A binder for this site on the periplasmic component of a mercuric transport protein from Eubacteriales faces mixed chemistry: exposed hydrophobic side chains lie among lysines and loop backbone groups, which are costly to bury without polar partners. The binder is an antibody Fv, numbered sequentially along each chain. All structures and binding changes come from computational predictions of each variant's interface, not from measurement.

Target: MKKIYALGDVTCSHCAQVMETKMSAIPGVTSAMISFKLKKVTVNMDDDKEAEVESQVLNLIENPVYCKTCPNR

Starting design: VH: EVQLVESGGGLVQPGGSLRLSCAASGFTFSDYEMNWVRQAPGKGLEWVSYIVDDGSSTYYADSVKGRFTISRDNAKNSLYLQMNSLRAEDTAVYYCARDGEEEVQGYDILYMEYWGQGTLVTVSS VL: DIVMTQSPLSLPVTPGEPASISCRSSQSVEFEEGLNLLDWYLQKPGQSPQLLIYLASKRASGVPDRFSGSGSGTDFTLKISRVEAEDVGVYYCMQSFSGSTFGQGTRLEIK

Predicted starting complex, target first:
């Protein structure tokens, strides 16, 4: 299945790439792709993993502690 | 009338630095997202970088990440591209481009509506 | 990265005849049903690029109605119903679903 999530304040392409990589590593995720001009992420996932995946995706969006510094700023 | 004028291109040695400028007029610059796009001589188009209207978010192509920095000064109606650690493959005409915007299905869709004339950067020994 | 592949790379056309340019993406660029993040640009000889089509099928301001775009997902087409001499140049597709990447270009020439 495919779901689209709104991104918060992602301030640079480095942090966007880190977030995308972490989402792609979630069990049950087949792909995660950020559309940076739309401020959205598109996540494809196994149909039977929706609740588990969504909880982790929303946590990554809402708690961006994994990326505190943007290089090239 | 919308106008975008690039400047600052020239000849530079590999490993050198150059700063490009894009002067905007005929619209409220601070309302619009901006892009840099380049074209190597005889080659196709390559998107380089993007900056949001208030300058708070920036994005780069992998080929320039870590070497190029996009910035803007909304008080001066100007867009910039700082290019460091230049390589021969960075030789290109550099265009600035202003996004247009349209709301479609609840999304604000952006597209590169207006383009400048370009400025040539040559990286050669 | 999403790779954009255009065909043909060179397209000689007799004036008044139709032309068709294909653009294929390595992954779907359909963001939501009916929303394909695929644009078309024309670069006329000696000029800067200009926007022709956005969202796969919407004509930009001032673009003649002989230009039309269609397709979805991974397969897109630009059509010119009757080619005119002013249509000469290089046509590029571009996706904006993940980053922004151009196709390699299609050179349209009058034969």
């Amino acid at each position: 299945m495919k779901k689209i999530y709104a991104l918060g304040d992602v301030t640079c392409s480095h942090c966007a790439q880190v977030m995308e990589t972490k989402m792609s590593a979630i069990p049950g995720v087949t792909s995660a792709m950020i559309s940076f001009k739309l401020k959205k992420v598109t996540v494809n996932m196994d149909d039977d993993k929706e609740a588990e995946v969504e909880s982790q995706v929303l946590n990554l969006i809402e708690n961006p502690v994994y990326c505190k510094t943007c290089p090239n700023r | 009338e919308v106008q975008l004028v690039e400047s600052g291109g020239g000849l530079v040695q590999p490993g050198g630095s150059l700063r490009l400028s894009c002067a905007a007029s005929g619209f409220t610059f601070s309302d619009y997202e901006m892009n840099w796009v380049r074209q190597a001589p005889g080659k196709g188009l390559e998107w380089v970088s993007y900056i949001v209207d208030d300058g708070s978010s920036t994005y780069y192509a992998d080929s320039v990440k870590g070497r190029f920095t996009i910035s803007r000064d909304n008080a001066k109606n100007s867009l910039y591209l700082q290019m460091n650690s230049l390589r021969a493959e960075d030789t290109a005409v550099y265009y600035c481009a202003r996004d247009g915007e349209e709301e479609v299905q609840g999304y604000d869709i952006l597209y590169m509506e207006y383009w400048g004339q370009g400025t040539l950067v040559t990286v050669s020994s | 990265d999403i790779v954009m592949t255009q065909s043909p790379l060179s397209l000689p056309v007799t004036p008044g005849e139709p032309a068709s340019i294909s653009c294929r993406s390595s992954q779907s660029v359909e963001f939501e049903e009916g929303l394909n993040l695929l644009d078309w640009y024309l670069q006329k000889p000696g000029q800067s690029p200009q926007l022709l089509i956005y969202l796969a099928s919407k004509r930009a301001s001032g673009v003649p109605d002989r230009f039309s775009g269609s397709g979805s997902g991974t397969d897109f087409t630009l059509k010119i119903s009757r080619v005119e001499a002013e249509d000469v140049g290089v046509y590029y597709c571009m996706q904006s679903f993940s980053g922004s990447t151009f196709g390699q270009g299609t050179r349209l020439e009058i034969k």

Binder residues are marked heavy or light; all others belong to the target. Each mutant is made from and compared with the reference, the best design so far.

The first mutant combines heavy S57G/Y59E with light F97L. Both original heavy residues hydrogen-bond to the V10 backbone, the serine also touching T11 and the tyrosine C12, S13 and F36, while light F97 rests on M33 and T42. Computed binding drops steeply, and no reliable complex is predicted. Lost aromatic packing is a plausible cause.

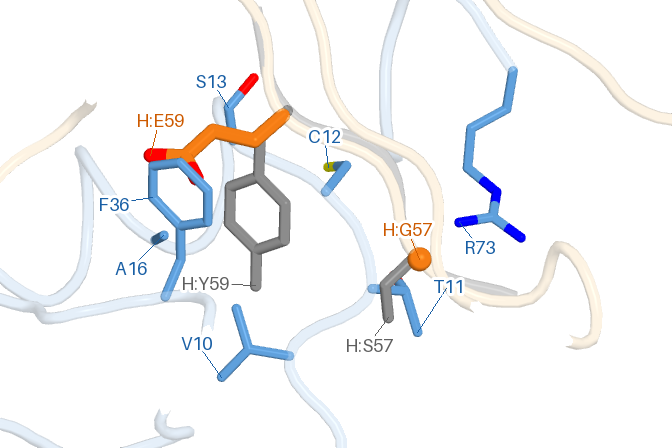
Heavy Y59E/S57G laid onto the reference pose near V10, T11 and F36, with old side chains gray, new ones orange and target residues blue. The close-ups each come from a single predicted structure, whose polar contacts are dashed; the description keeps to bonds found in a majority of the models.

Heavy Y59T/D99N with light F31L alters the same tyrosine, the aspartate that forms a salt bridge with K37, and a ring lying against I4, L38 and K40. The set is predicted to diminish binding greatly and leaves the pose uncertain. Either neutralizing the lysine's partner or removing the rings could be responsible.

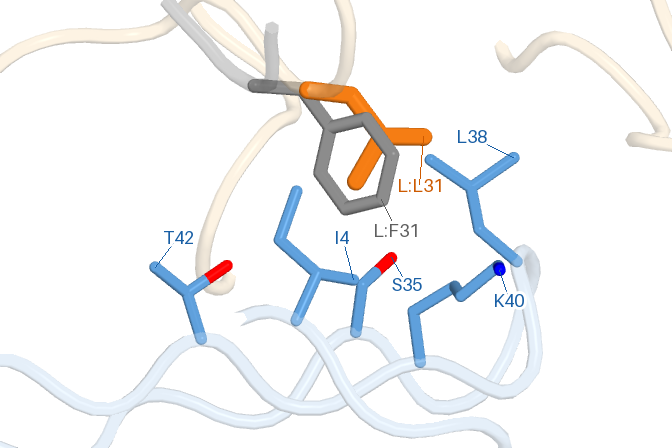
Light F31L near I4, L38 and K40.

Heavy S57A with light S100P replaces one serine contacting V10 and T11 and another grazing F36. Computed binding goes far down, with no dependable structure to inspect. Proline may distort light CDR3, although its effect is not isolated.

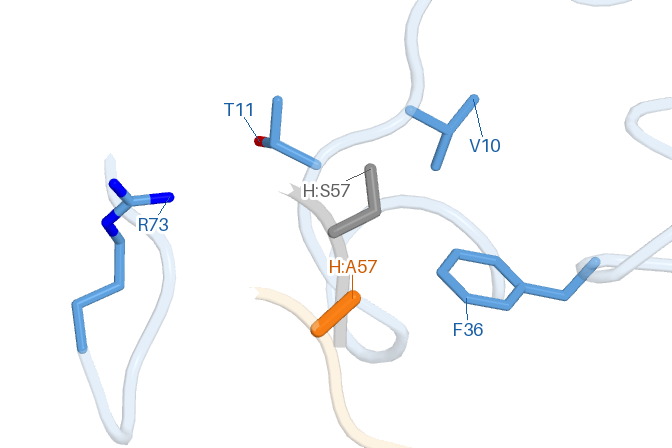
Heavy S57A near V10 and T11.

Heavy Y50P replaces a ring that lies against F36 and K37. This alone is predicted to diminish binding severely, and the docking becomes uncertain. Proline probably sacrifices the packing and may also disturb the local backbone.

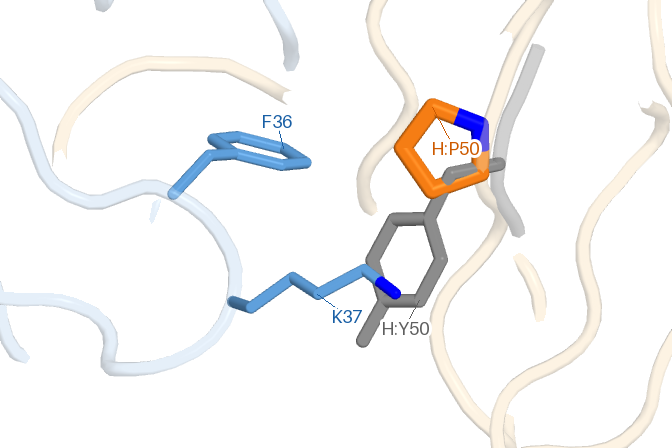
Heavy Y50P beside F36 and K37.

Heavy N35W/Y50L/I109L changes that tyrosine along with an asparagine hydrogen-bonded to K37 and an isoleucine at the edge of L38. Modelled binding falls sharply, and new contacts cannot be assigned. Tryptophan may crowd the lysine, and leucine may be a poor substitute for the ring.

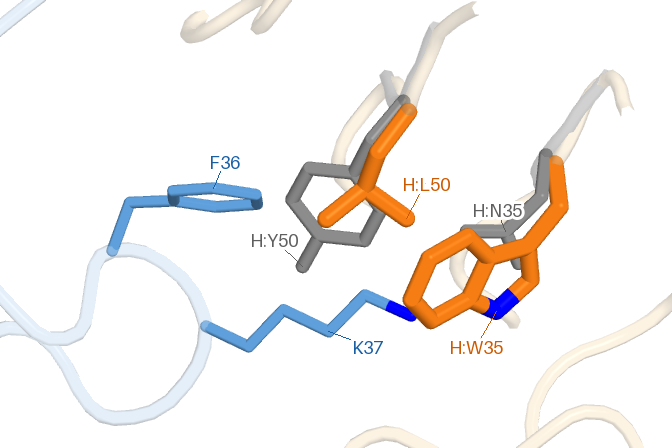
Heavy Y50L/N35W laid onto the reference pose beside F36 and K37.

In heavy T58Y/L110Q, the original threonine pairs its backbone with those of T11 and S13, and the leucine touches K37. Computed binding goes up, and this mutant becomes the reference. The tyrosine keeps the backbone bonds and adds contact with C12, while the glutamine stays against K37. Extra packing or a more polar neighbor for the lysine could explain the gain.

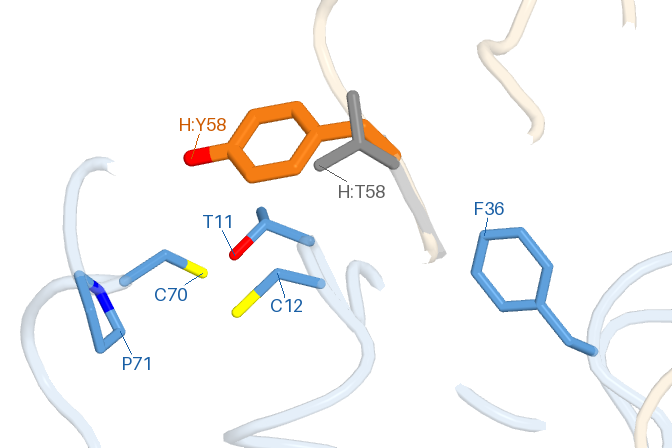
Heavy T58Y near T11, C12 and C70.

Light G99W places a large ring where glycine only brushes I34. It is predicted to boost binding strongly and is carried forward. The indole reaches A16 and Q17 on the target helix as well as F36, probably burying surface that glycine leaves uncovered.

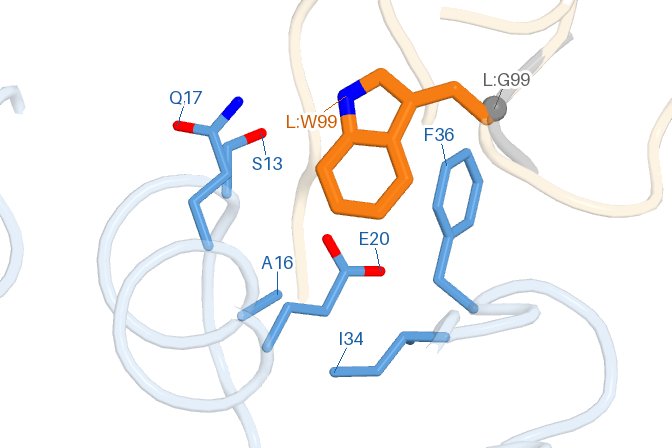
Light G99W among A16, Q17, I34 and F36.

Heavy Y58K exchanges a tyrosine that now touches C12 and R73 and is backbone-bonded to T11 and S13. Computed binding is essentially unchanged, so the reference stands. Lysine retains the S13 bond, lies along R73 and hydrogen-bonds to its backbone, suggesting that the ring is dispensable here.

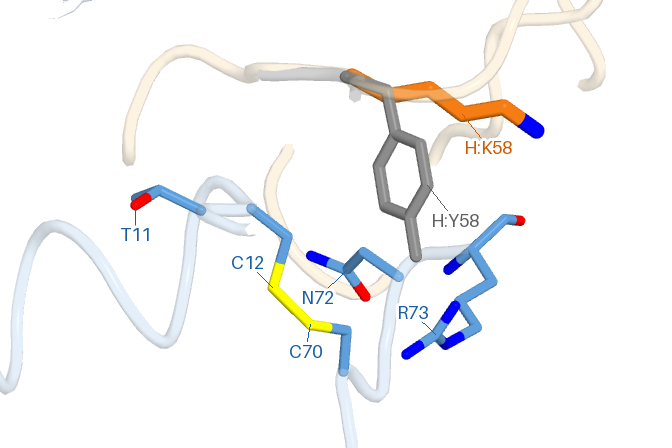
Heavy Y58K near T11, C12 and R73.

Heavy Y50S puts a small hydroxyl side chain in place of the ring against F36 and K37. Predicted binding goes down markedly. Serine still touches F36 but misses K37, and heavy Q110 loses a hydrogen bond it makes to the K37 backbone in the reference. The tyrosine's bulk seems to help enclose this lysine.

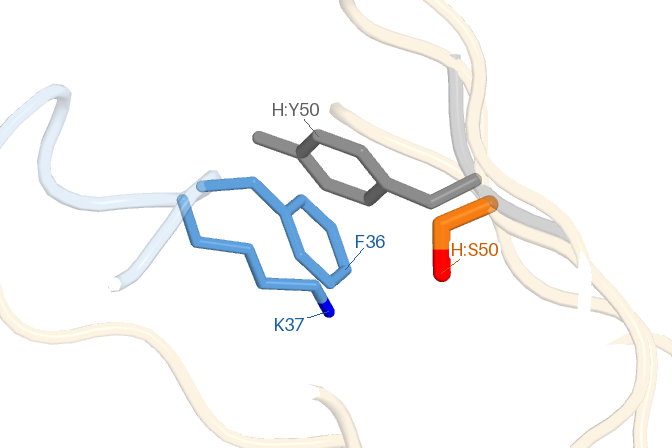
Heavy Y50S beside F36 and K37.

Heavy Y59L with light L37N replaces the tyrosine contacting V10, C12, S13 and F36, and a leucine in marginal contact with target L38. A large loss of computed binding follows, without a trustworthy pose. Leucine may be unable to span the tyrosine's patch, though the light mutation could contribute.

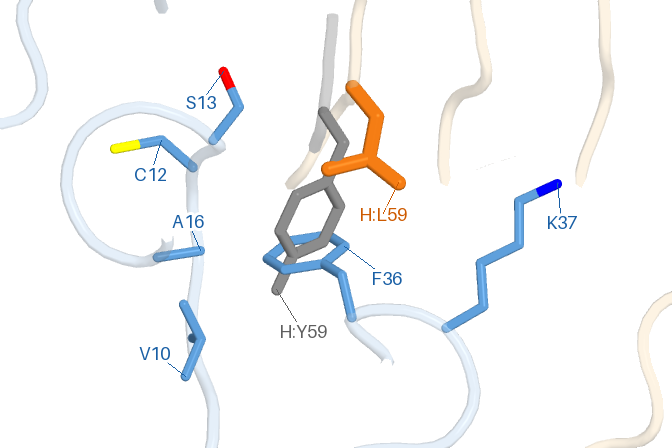
Heavy Y59L near C12, S13 and F36.

Heavy Y59I with light F97T puts β-branched residues in place of that tyrosine and the ring on M33 and T42. The pair is predicted to diminish binding greatly, and the complex is poorly defined. Neither compact side chain is likely to reproduce a broad aromatic face.

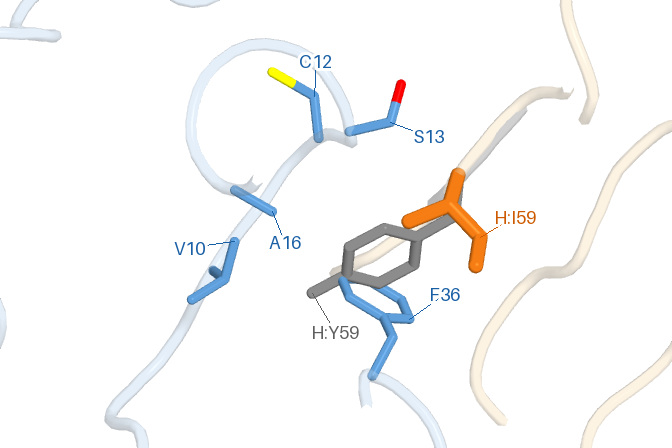
Heavy Y59I near V10, S13 and F36.

Heavy D108N neutralizes a residue that scarcely reaches L38. Computed binding holds about level, and the mutation is not retained. Asparagine is equally peripheral, so this charge appears to matter little.

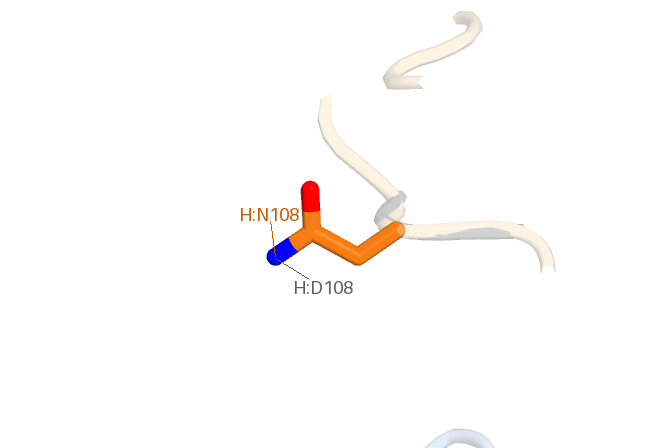
Heavy D108N, with no target residue close enough to be drawn.

Heavy N35Q/Y58I/D99Y changes the asparagine and aspartate that hold K37, plus the tyrosine against C12 and R73. Modelled binding goes down sharply. Isoleucine keeps the backbone pairing, but heavy Q35 hardly reaches K37, heavy Y99 offers a hydrogen bond and packing instead of the salt bridge, and heavy Q110 disengages. An enclosed lysine probably needs a countercharge.

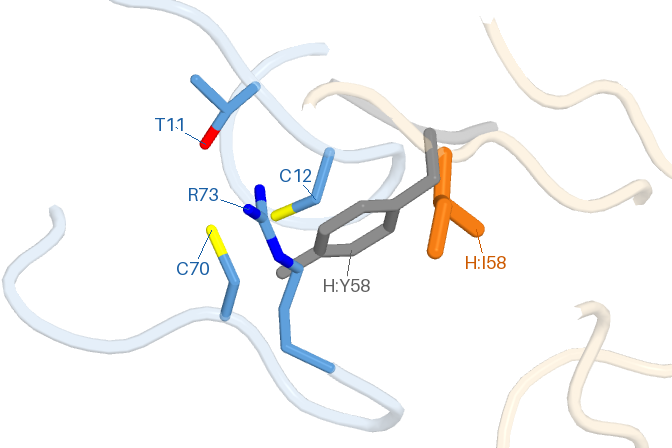
Heavy Y58I near T11, C12 and R73.

Heavy S57A/Y58K with light S98G alters the serine bonded to V10, the tyrosine on C12 and R73, and a serine skimming M33 and I34. The combination is predicted to boost binding and becomes the reference. Alanine keeps the T11 contact without the V10 bond, lysine preserves the backbone pairing despite the like charge of R73, and glycine remains marginal. The light E30 backbone regains a hydrogen bond to K2, but the contacts do not clearly explain the gain. Tolerance of heavy S57A here suggests that light S100P drove the earlier loss.

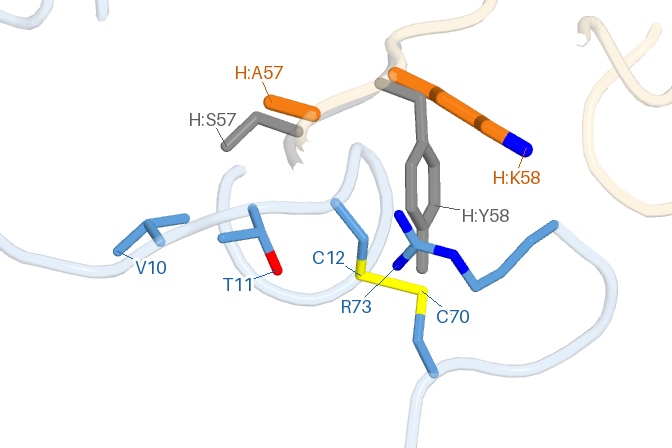
Heavy Y58K/S57A near V10, T11 and R73.

Heavy K58Q/Q110Y with light W99K replaces the backbone-paired lysine, the glutamine on K37 and the indole covering A16, Q17, I34 and F36. Computed binding falls far below the reference. Heavy Q58 keeps only the S13 bond, heavy Y110 still meets K37, and light K99 touches only F36. Uncovering the helix is a likely contributor.

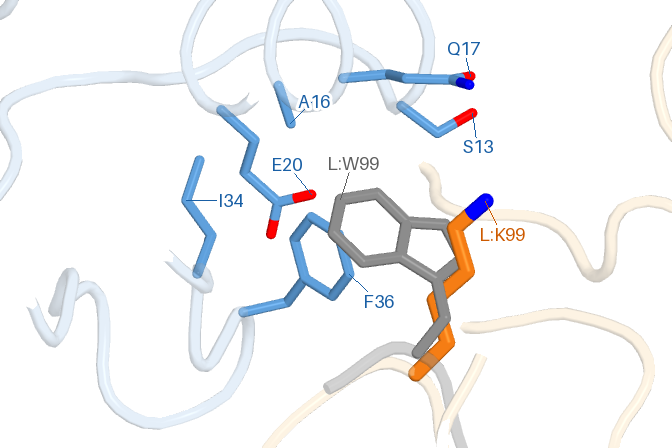
Light W99K among A16, Q17, I34 and F36.

Heavy Y50D/S56L/Y59W changes the ring on F36 and K37, a serine grazing T11, and the ring on S13 and F36. It is predicted to diminish binding severely. Yet the aspartate forms a salt bridge with K37, the tryptophan extends to V10, C12 and A16, and the leucine stays peripheral. These gains may not repay the packing that heavy Y50 and Q110 provided around K37.

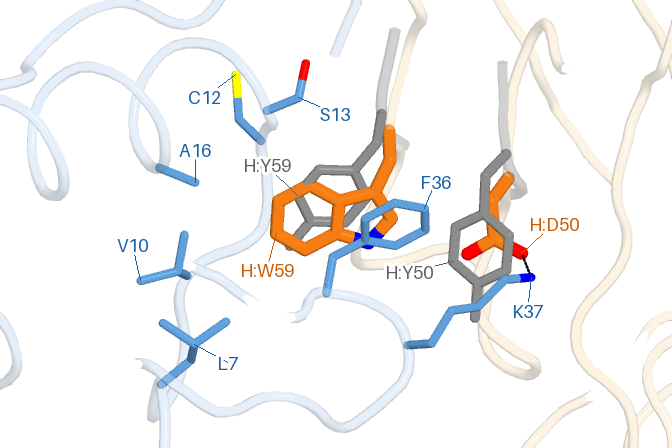
Heavy Y59W/Y50D near S13, F36 and K37.

Light W99Q changes only the indole over A16, Q17, I34 and F36. Computed binding goes down steeply. Glutamine retains just the F36 contact, supporting the inference that this patch needs a broad nonpolar surface.

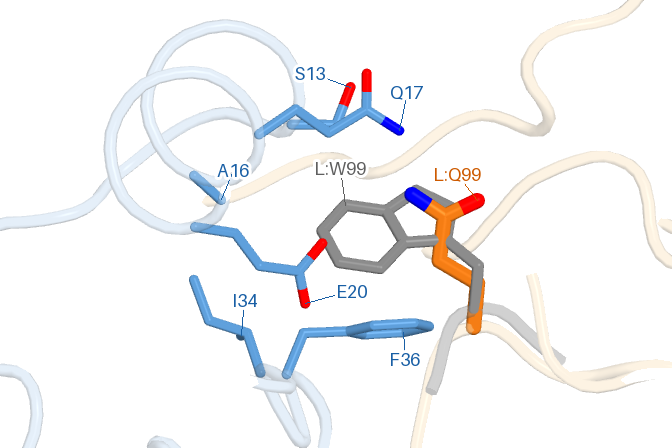
Light W99Q among A16, Q17, I34 and F36.

The best design overall carries heavy S57A/T58K/L110Q and light S98G/G99W. Its interface is confidently modelled, and its predicted binding is far above that of the start.

Final design: VH: EVQLVESGGGLVQPGGSLRLSCAASGFTFSDYEMNWVRQAPGKGLEWVSYIVDDGSAKYYADSVKGRFTISRDNAKNSLYLQMNSLRAEDTAVYYCARDGEEEVQGYDIQYMEYWGQGTLVTVSS VL: DIVMTQSPLSLPVTPGEPASISCRSSQSVEFEEGLNLLDWYLQKPGQSPQLLIYLASKRASGVPDRFSGSGSGTDFTLKISRVEAEDVGVYYCMQSFGWSTFGQGTRLEIK

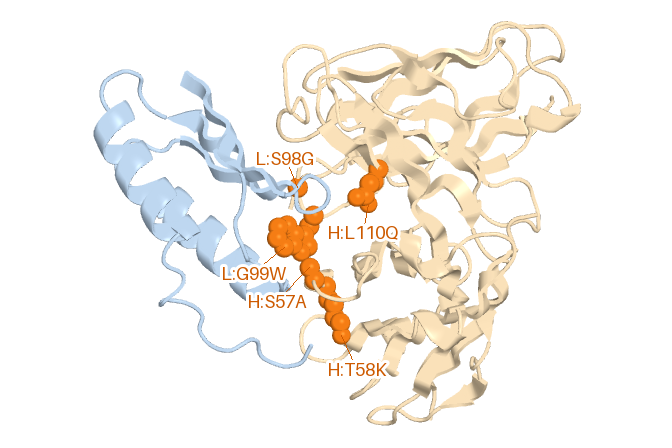
The final complex, with the target pale blue, the binder pale orange and side chains differing from the start as orange spheres.

The predictions favor a binder that surrounds target F36 with aromatic rings and gives K37 both packing and a countercharge. Single mutations make the clearest case for tryptophan at light 99, bridging F36 and the helix, and tyrosine at heavy 50, spanning F36 and K37. Combined mutations suggest keeping heavy D99 and N35 as the lysine's partners, heavy Y59 on S13 and F36, and light F31 and F97 on the strands. Heavy 58 pairs through its backbone and accepts tyrosine or lysine, while alanine at heavy 57 and glutamine at heavy 110 are compatible with the site. The predictions disfavor shrinking the interface rings, introducing proline at contacting positions, and crowding K37 or removing its acidic partner.